The target was a four helix bundle protein from Pirellulaceae.

Target sequence: MRTLSHESLTVYQRSIEFVAWASGLCEANQRITGEIQGQFKRAFISIPLNIAEGSGKQSGKDQCRFYDMARGSALECGACLDVMIAMQLLSPETIRPGKALLIEIVAMLTALAKSVAPNQTREDSESYNSPQ

Starting nanobody (VHH), with residues numbered sequentially along the chain: EVQLVESGGGVVQPGGSLRLSCAASGSFSSNRVPAWYRQAPGKQRELVALISSTGNTKSADSVKGRFTISRVNAKDTVYLQMNSLRPEDTALYYCYMFIFDGYGFSGYWGQGTLVTVSS

Backbone model:
């Protein structure tokens, strides 16, 4: 069946799994409310959206920028989970499946960003995505 | 709107097995992530396992090696095979379906099916 280009990316699939886990976590734990809930939701939604946007860019520099933004959002999710543990809303055991996904996502985005960012200084002046 | 119906719960002796199923109805996009949660008396609801559309799974440490989540996409059905059951697995088990359809993200819960592990 035909799909959008980002749907075949392993990292995009992992990010959707994380969003599903994180959404379920928030719904299952009624004490997660207010500002921390809002910040966590904004961060976890941003991961797949930035991956999808990066996959649609033509230049490696633009792709790299969006993959870096997705990675930043993934790290922010990790920090939100740390904050919620410090606030005694969650335990390290409870977040372990989500943290495992975040570790995978960050690693894949790091590699993906490197694979598309060959020359930052010259891409802006050339404006085209030329093979070899 | 999505409706989820769990089945397969019951009473079983320690060491036994059960297979839970969750049938989903309604209009679906292809972007679904089903999961099983459980809630023991006096405890918060917790993740048991989730499975991606491509079959990749994540599960809680407490059930790894004993519980396996699976899905049959053609029937919109999700299963939880529970082996080597222990008294601490006693809980109300909920099917959860995360759906994204290009307009937003929605989570749906079933009513739950009770699993009791007792000698």

All structures and binding effects described here are model predictions, and experiments might show otherwise.

The first variant, Y96N, was far less likely to bind than the starting design, by the model. Tyr96 in the binder's CDR3 had packed against target Gly24, and with asparagine no reliable complex emerged. Glycine leaves room on a helix surface, which a ring probably filled better than a short amide.

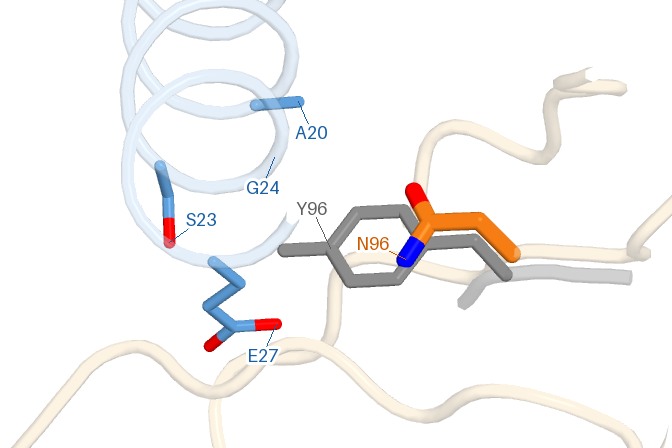
Y96N beside target Ala20, Ser23, Gly24 and Glu27, with the old side chain in gray, the new one in orange and target residues in blue. Only one of the repeated predictions is pictured each time, with dashes for its possible hydrogen bonds; the discussion ignores those that don't recur across predictions.

V33L/F98W/F105Y was also predicted to be severely damaging. Binder Val33 (CDR1) had rested on target Ala20, while in CDR3 Phe98 had covered target Val19, Ala20 and Ser23, and Phe105 had met target Val19 and Ile45. The variant could not be placed with confidence. All three replacements were larger and may have crowded this mostly nonpolar surface, though none was tested alone.

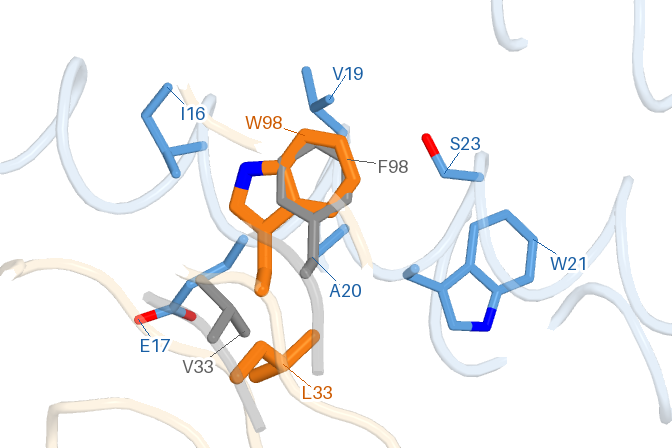
F98W and V33L near target Ile16, Val19, Ala20 and Ser23.

Y103R, in CDR3, was expected to help and became the working design. Neither tyrosine nor arginine kept steady contact with the target. Binder framework residue Gln44 gained a hydrogen bond to target Asn29, but the contacts did not show how the edit produced the benefit.

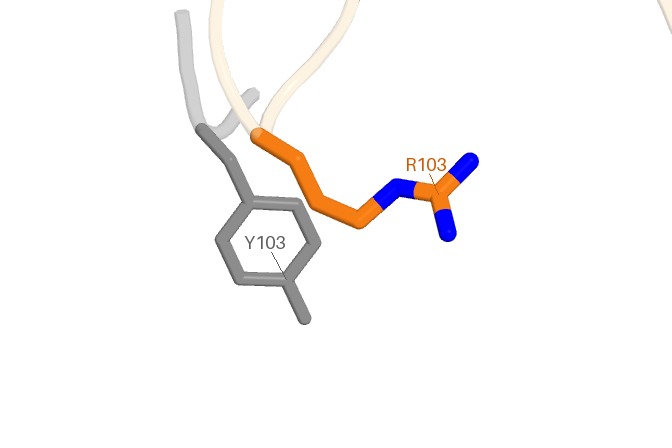
Y103R, with no target residue close enough to draw.

With K58Q/F100W/S106T, the modelled interaction became much weaker. Lys58 in the binder's CDR2 had packed on target Leu101 and formed a salt bridge with target Glu104; the uncharged glutamine lay against target Pro97 instead. In CDR3, Phe100 had touched target Ile16, whereas neither Trp100 nor position 106 held a steady contact. Binder Asn56 also lost its hydrogen bond to target Glu17. The loss could not be assigned to one edit.

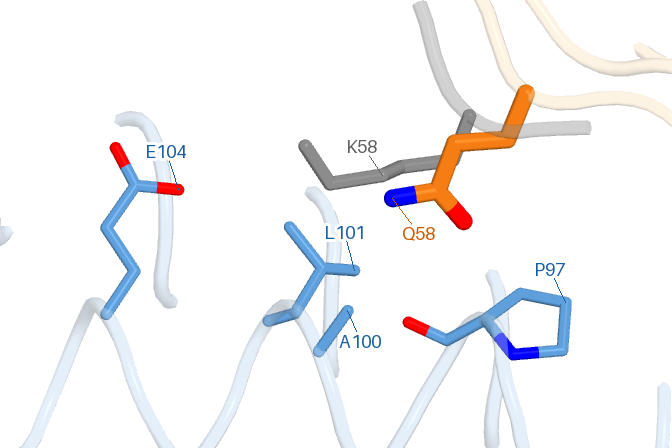
K58Q near target Pro97, Leu101 and Glu104.

K58P alone was predicted to bind far more weakly than the working design, and its position on the target was uncertain. Proline cannot form the lysine's salt bridge with target Glu104 and also restricts the backbone; either may have mattered in this background.

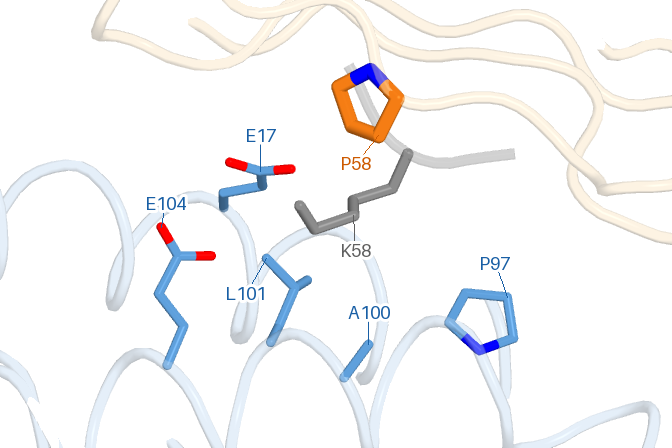
K58P with target Pro97, Leu101 and Glu104.

Y96R was expected to hurt greatly, and again no dependable binding geometry was found. Arginine is long enough to reach target Gly24, but its flexible, charged side chain was presumably a poor substitute for the binder's flat tyrosine ring.

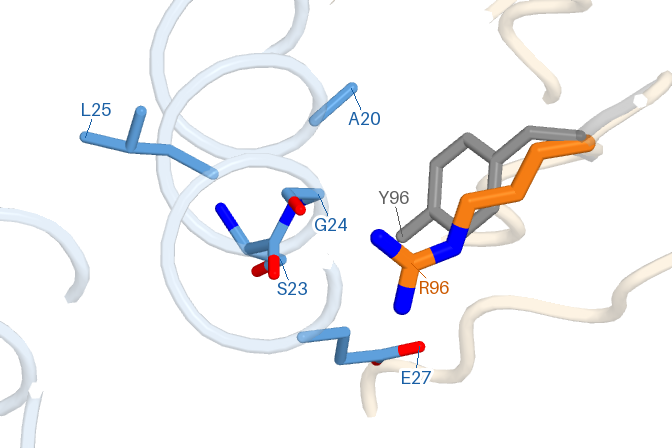
Y96R laid onto the earlier design's pose, near target Ala20, Ser23, Gly24 and Glu27.

S59A/F100K/G107A was less likely to bind, by the model. Binder positions 59 (CDR2) and 107 (CDR3) only grazed target Pro97 and Glu27, respectively, both before and after. Binder Lys100 exchanged nonpolar packing on target Ile16 for a salt bridge with target Glu7. Binder Tyr96 gained hydrogen bonds to the target backbone, while Asn56 lost its bond to target Glu17. The new polar contacts apparently did not make up for what was lost.

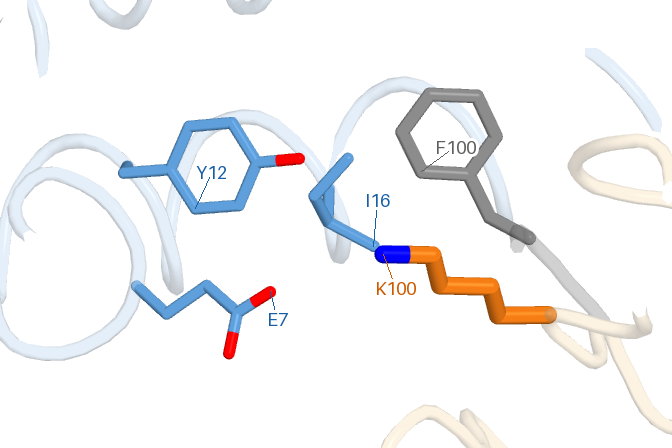
F100K among target Glu7, Tyr12 and Ile16.

G107T made the modelled interaction much stronger and was carried into the working design alongside Y103R. Where the binder's glycine had hardly reached target Glu27, threonine packed against it and formed a hydrogen bond, as suits a short hydroxyl-bearing side chain beside a carboxylate. Binder Tyr96 also bonded to the backbone of target Ala20 and Gly24. Those bonds had appeared in the preceding variant too, so the direct Glu27 contact was the likelier source of the gain.

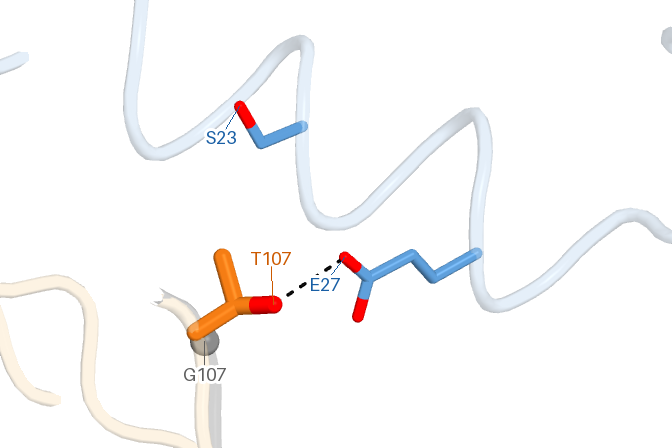
G107T beside target Ser23 and Glu27.

K58P, repeated on this new working design, was predicted to be damaging. A complex was obtained this time, but the proline only brushed target Pro97, giving up the lysine's contacts with target Leu101 and Glu104. Binder framework residue Leu47 also lost its packing on target Pro97, suggesting that this edge of the interface had loosened.

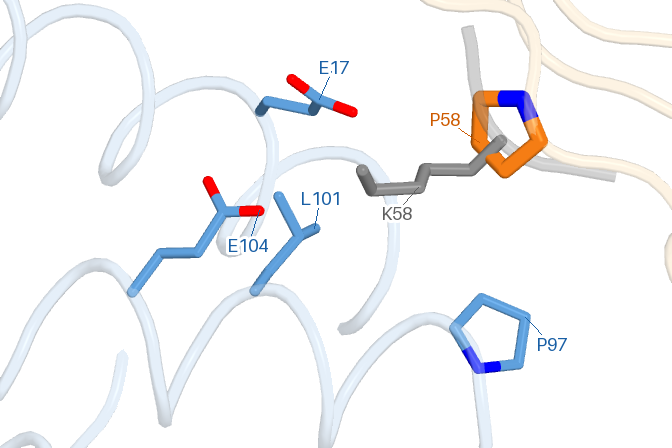
K58P near target Pro97, Leu101 and Glu104.

G102D was predicted to be tolerated, with no real gain, and was not retained. This CDR3 position had no lasting target contact as glycine or aspartate, so the added charge probably had little to act on.

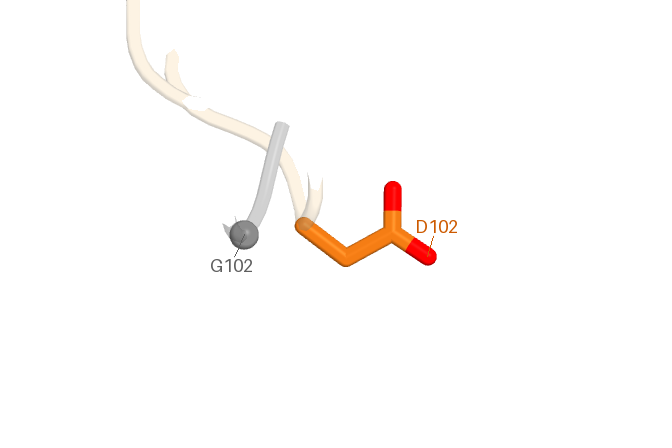
G102D, with no target residue within drawing range.

N31M, in CDR1, likewise left predicted binding essentially unchanged and was set aside. Binder Asn31 had only skimmed target Tyr12, while methionine packed on target Ile16. That pairing was chemically reasonable, but the added contact brought no evident advantage.

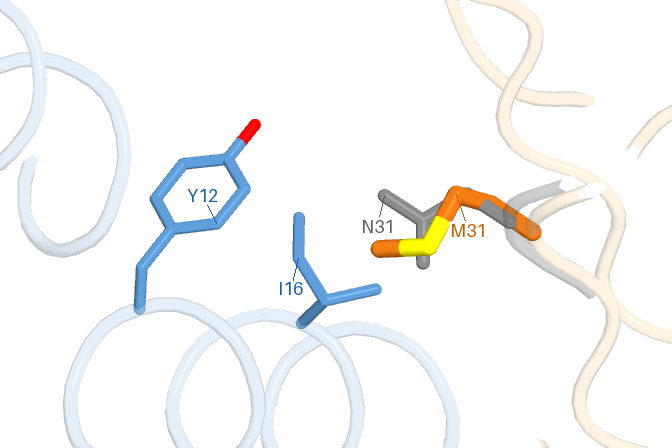
N31M next to target Tyr12 and Ile16.

For N31V/N56R/Y96L, the model predicted much weaker binding. Binder Val31 had no steady contact. Binder Asn56 (CDR2) had packed on target Arg14 and Glu17 and hydrogen-bonded to the latter; arginine reached target Glu104 for a salt bridge but put its positive charge close to Arg14. Binder Leu96, lacking a hydroxyl, lost the tyrosine's backbone hydrogen bonds and scarcely met target Gly24. Bonds from binder Ser52 to target Glu17 and from binder Thr107 to target Glu27 also disappeared. The result agreed with the earlier losses at position 96, although the other edits may have contributed.

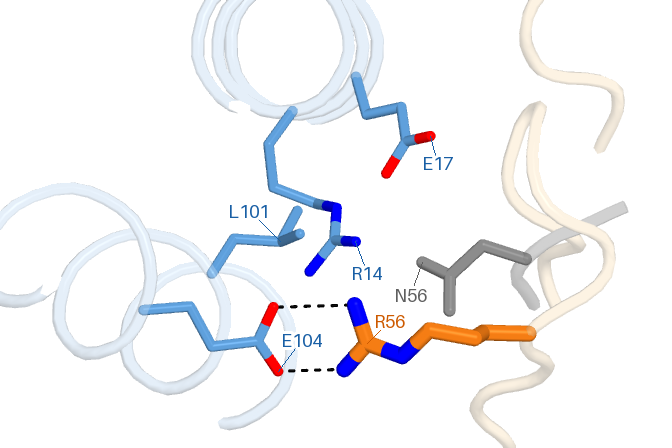
N56R among target Arg14, Glu17, Leu101 and Glu104.

K58P/I99D/F100W was predicted to bind more tightly and became the working design. Binder Pro58 lacked the salt bridge but now packed on target Leu101, and CDR3 position 99 still made no steady contact. Phe100, which in the previous working design only grazed target Tyr12, gave way to a tryptophan that hydrogen-bonded to it and packed on target Ile16, Pro48 and Leu49. Binder Asn31 also gained a hydrogen bond to target Gln13. The large indole, with its NH donor, plausibly suited this nonpolar patch and its tyrosine. However, no edit was isolated here, and both F100W and K58P had appeared in variants expected to hurt, so their value probably depended on the surrounding sequence.

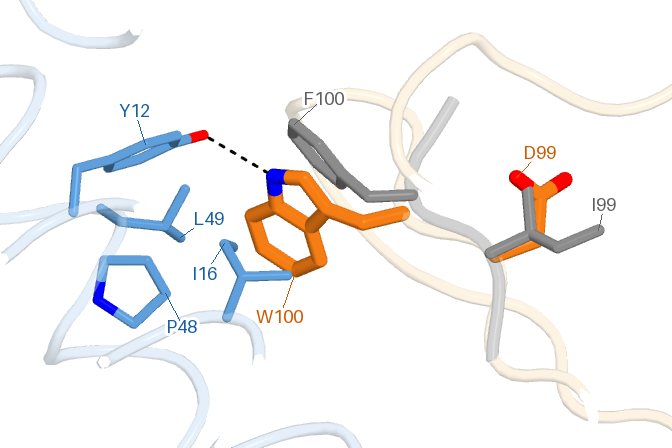
F100W and I99D, with target Tyr12, Ile16, Pro48 and Leu49.

Y96R, tested on this background, was again far less likely to bind, by the model. With the binder tyrosine's packing on target Gly24 and its bonds to the Ala20 and Gly24 backbone removed, no convincing complex was found. The edits accumulated elsewhere did not compensate.

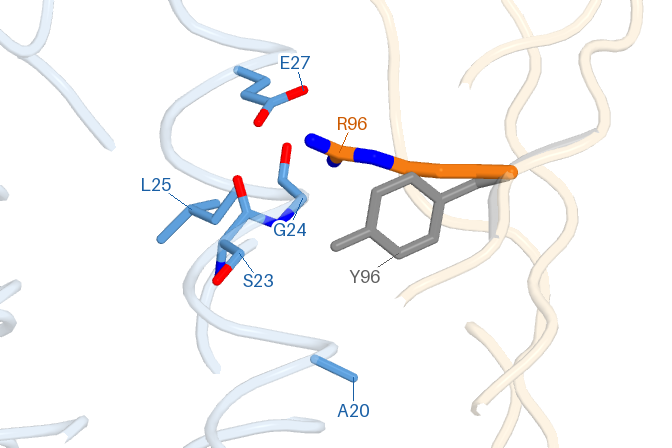
Y96R superposed on the earlier design's pose, near target Ala20, Ser23, Gly24 and Glu27.

N31L was expected to hurt. Leucine could not keep binder Asn31's hydrogen bond to target Gln13 and only lightly touched target Tyr12 and Ile16. Binder Val33, Leu47 and Leu50 also lost some packing, despite new contacts at Ser52 and Tyr96. Methionine had been tolerated before the Gln13 bond formed, so the asparagine may have become useful only in this background.

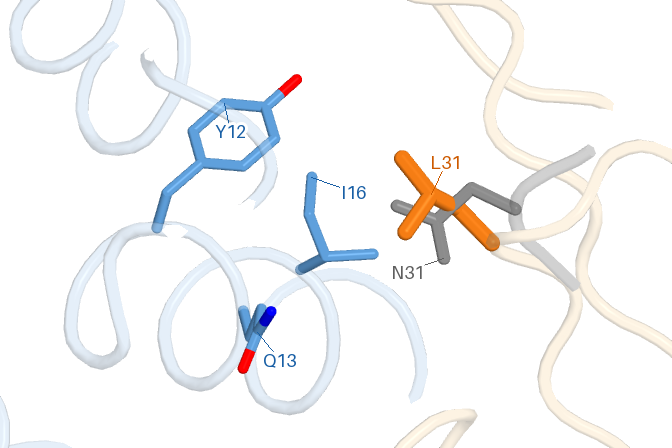
N31L near target Tyr12, Gln13 and Ile16.

The best design overall carried K58P/I99D/F100W/Y103R/G107T. It had a confidently modelled interface and was predicted to bind far more tightly than the starting nanobody.

Final sequence: EVQLVESGGGVVQPGGSLRLSCAASGSFSSNRVPAWYRQAPGKQRELVALISSTGNTPSADSVKGRFTISRVNAKDTVYLQMNSLRPEDTALYYCYMFDWDGRGFSTYWGQGTLVTVSS

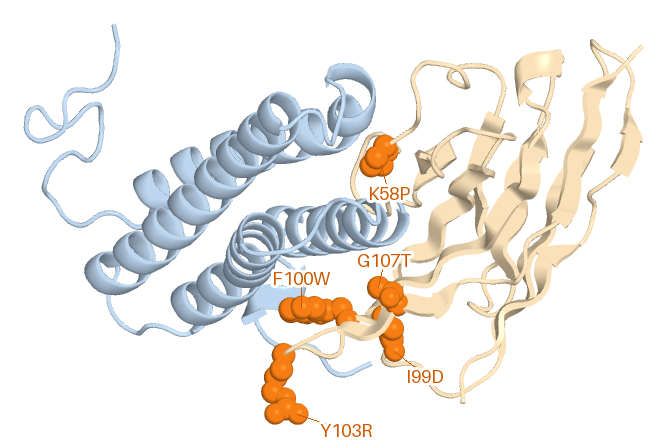
The final complex, with the target in pale blue, the binder in pale orange and side chains that differ from the start as orange spheres.

For this target, the predictions favored an aromatic CDR3 laid along the helix running through target Tyr12 to Glu27. Binder position 96 needed tyrosine, packed over target Gly24 and bonded to the helix backbone; every replacement tried was strongly disfavored. Binder Val33, Phe98 and Phe105 covered the surface around target Val19 and Ala20 and were best not enlarged together. Tryptophan at binder position 100 fitted target Tyr12, Ile16, Pro48 and Leu49, though only in the company of Pro58 and Asp99 on the Thr107 background.

Around this core, the model favored neutral hydrogen-bonding groups: binder Thr107, the clearest single gain, and Trp109 at target Glu27; binder Ser52 and Thr54 at target Glu17; and binder Asn31 at target Gln13. Binder position 58 did best when it packed on target Leu101, and Arg103 was favored without a contact to explain it. The predictions argued against introducing Pro58 alone or Leu31 in place of a bonded asparagine and, more tentatively, against placing positive charge near target Arg14 or trading nonpolar packing for a salt bridge.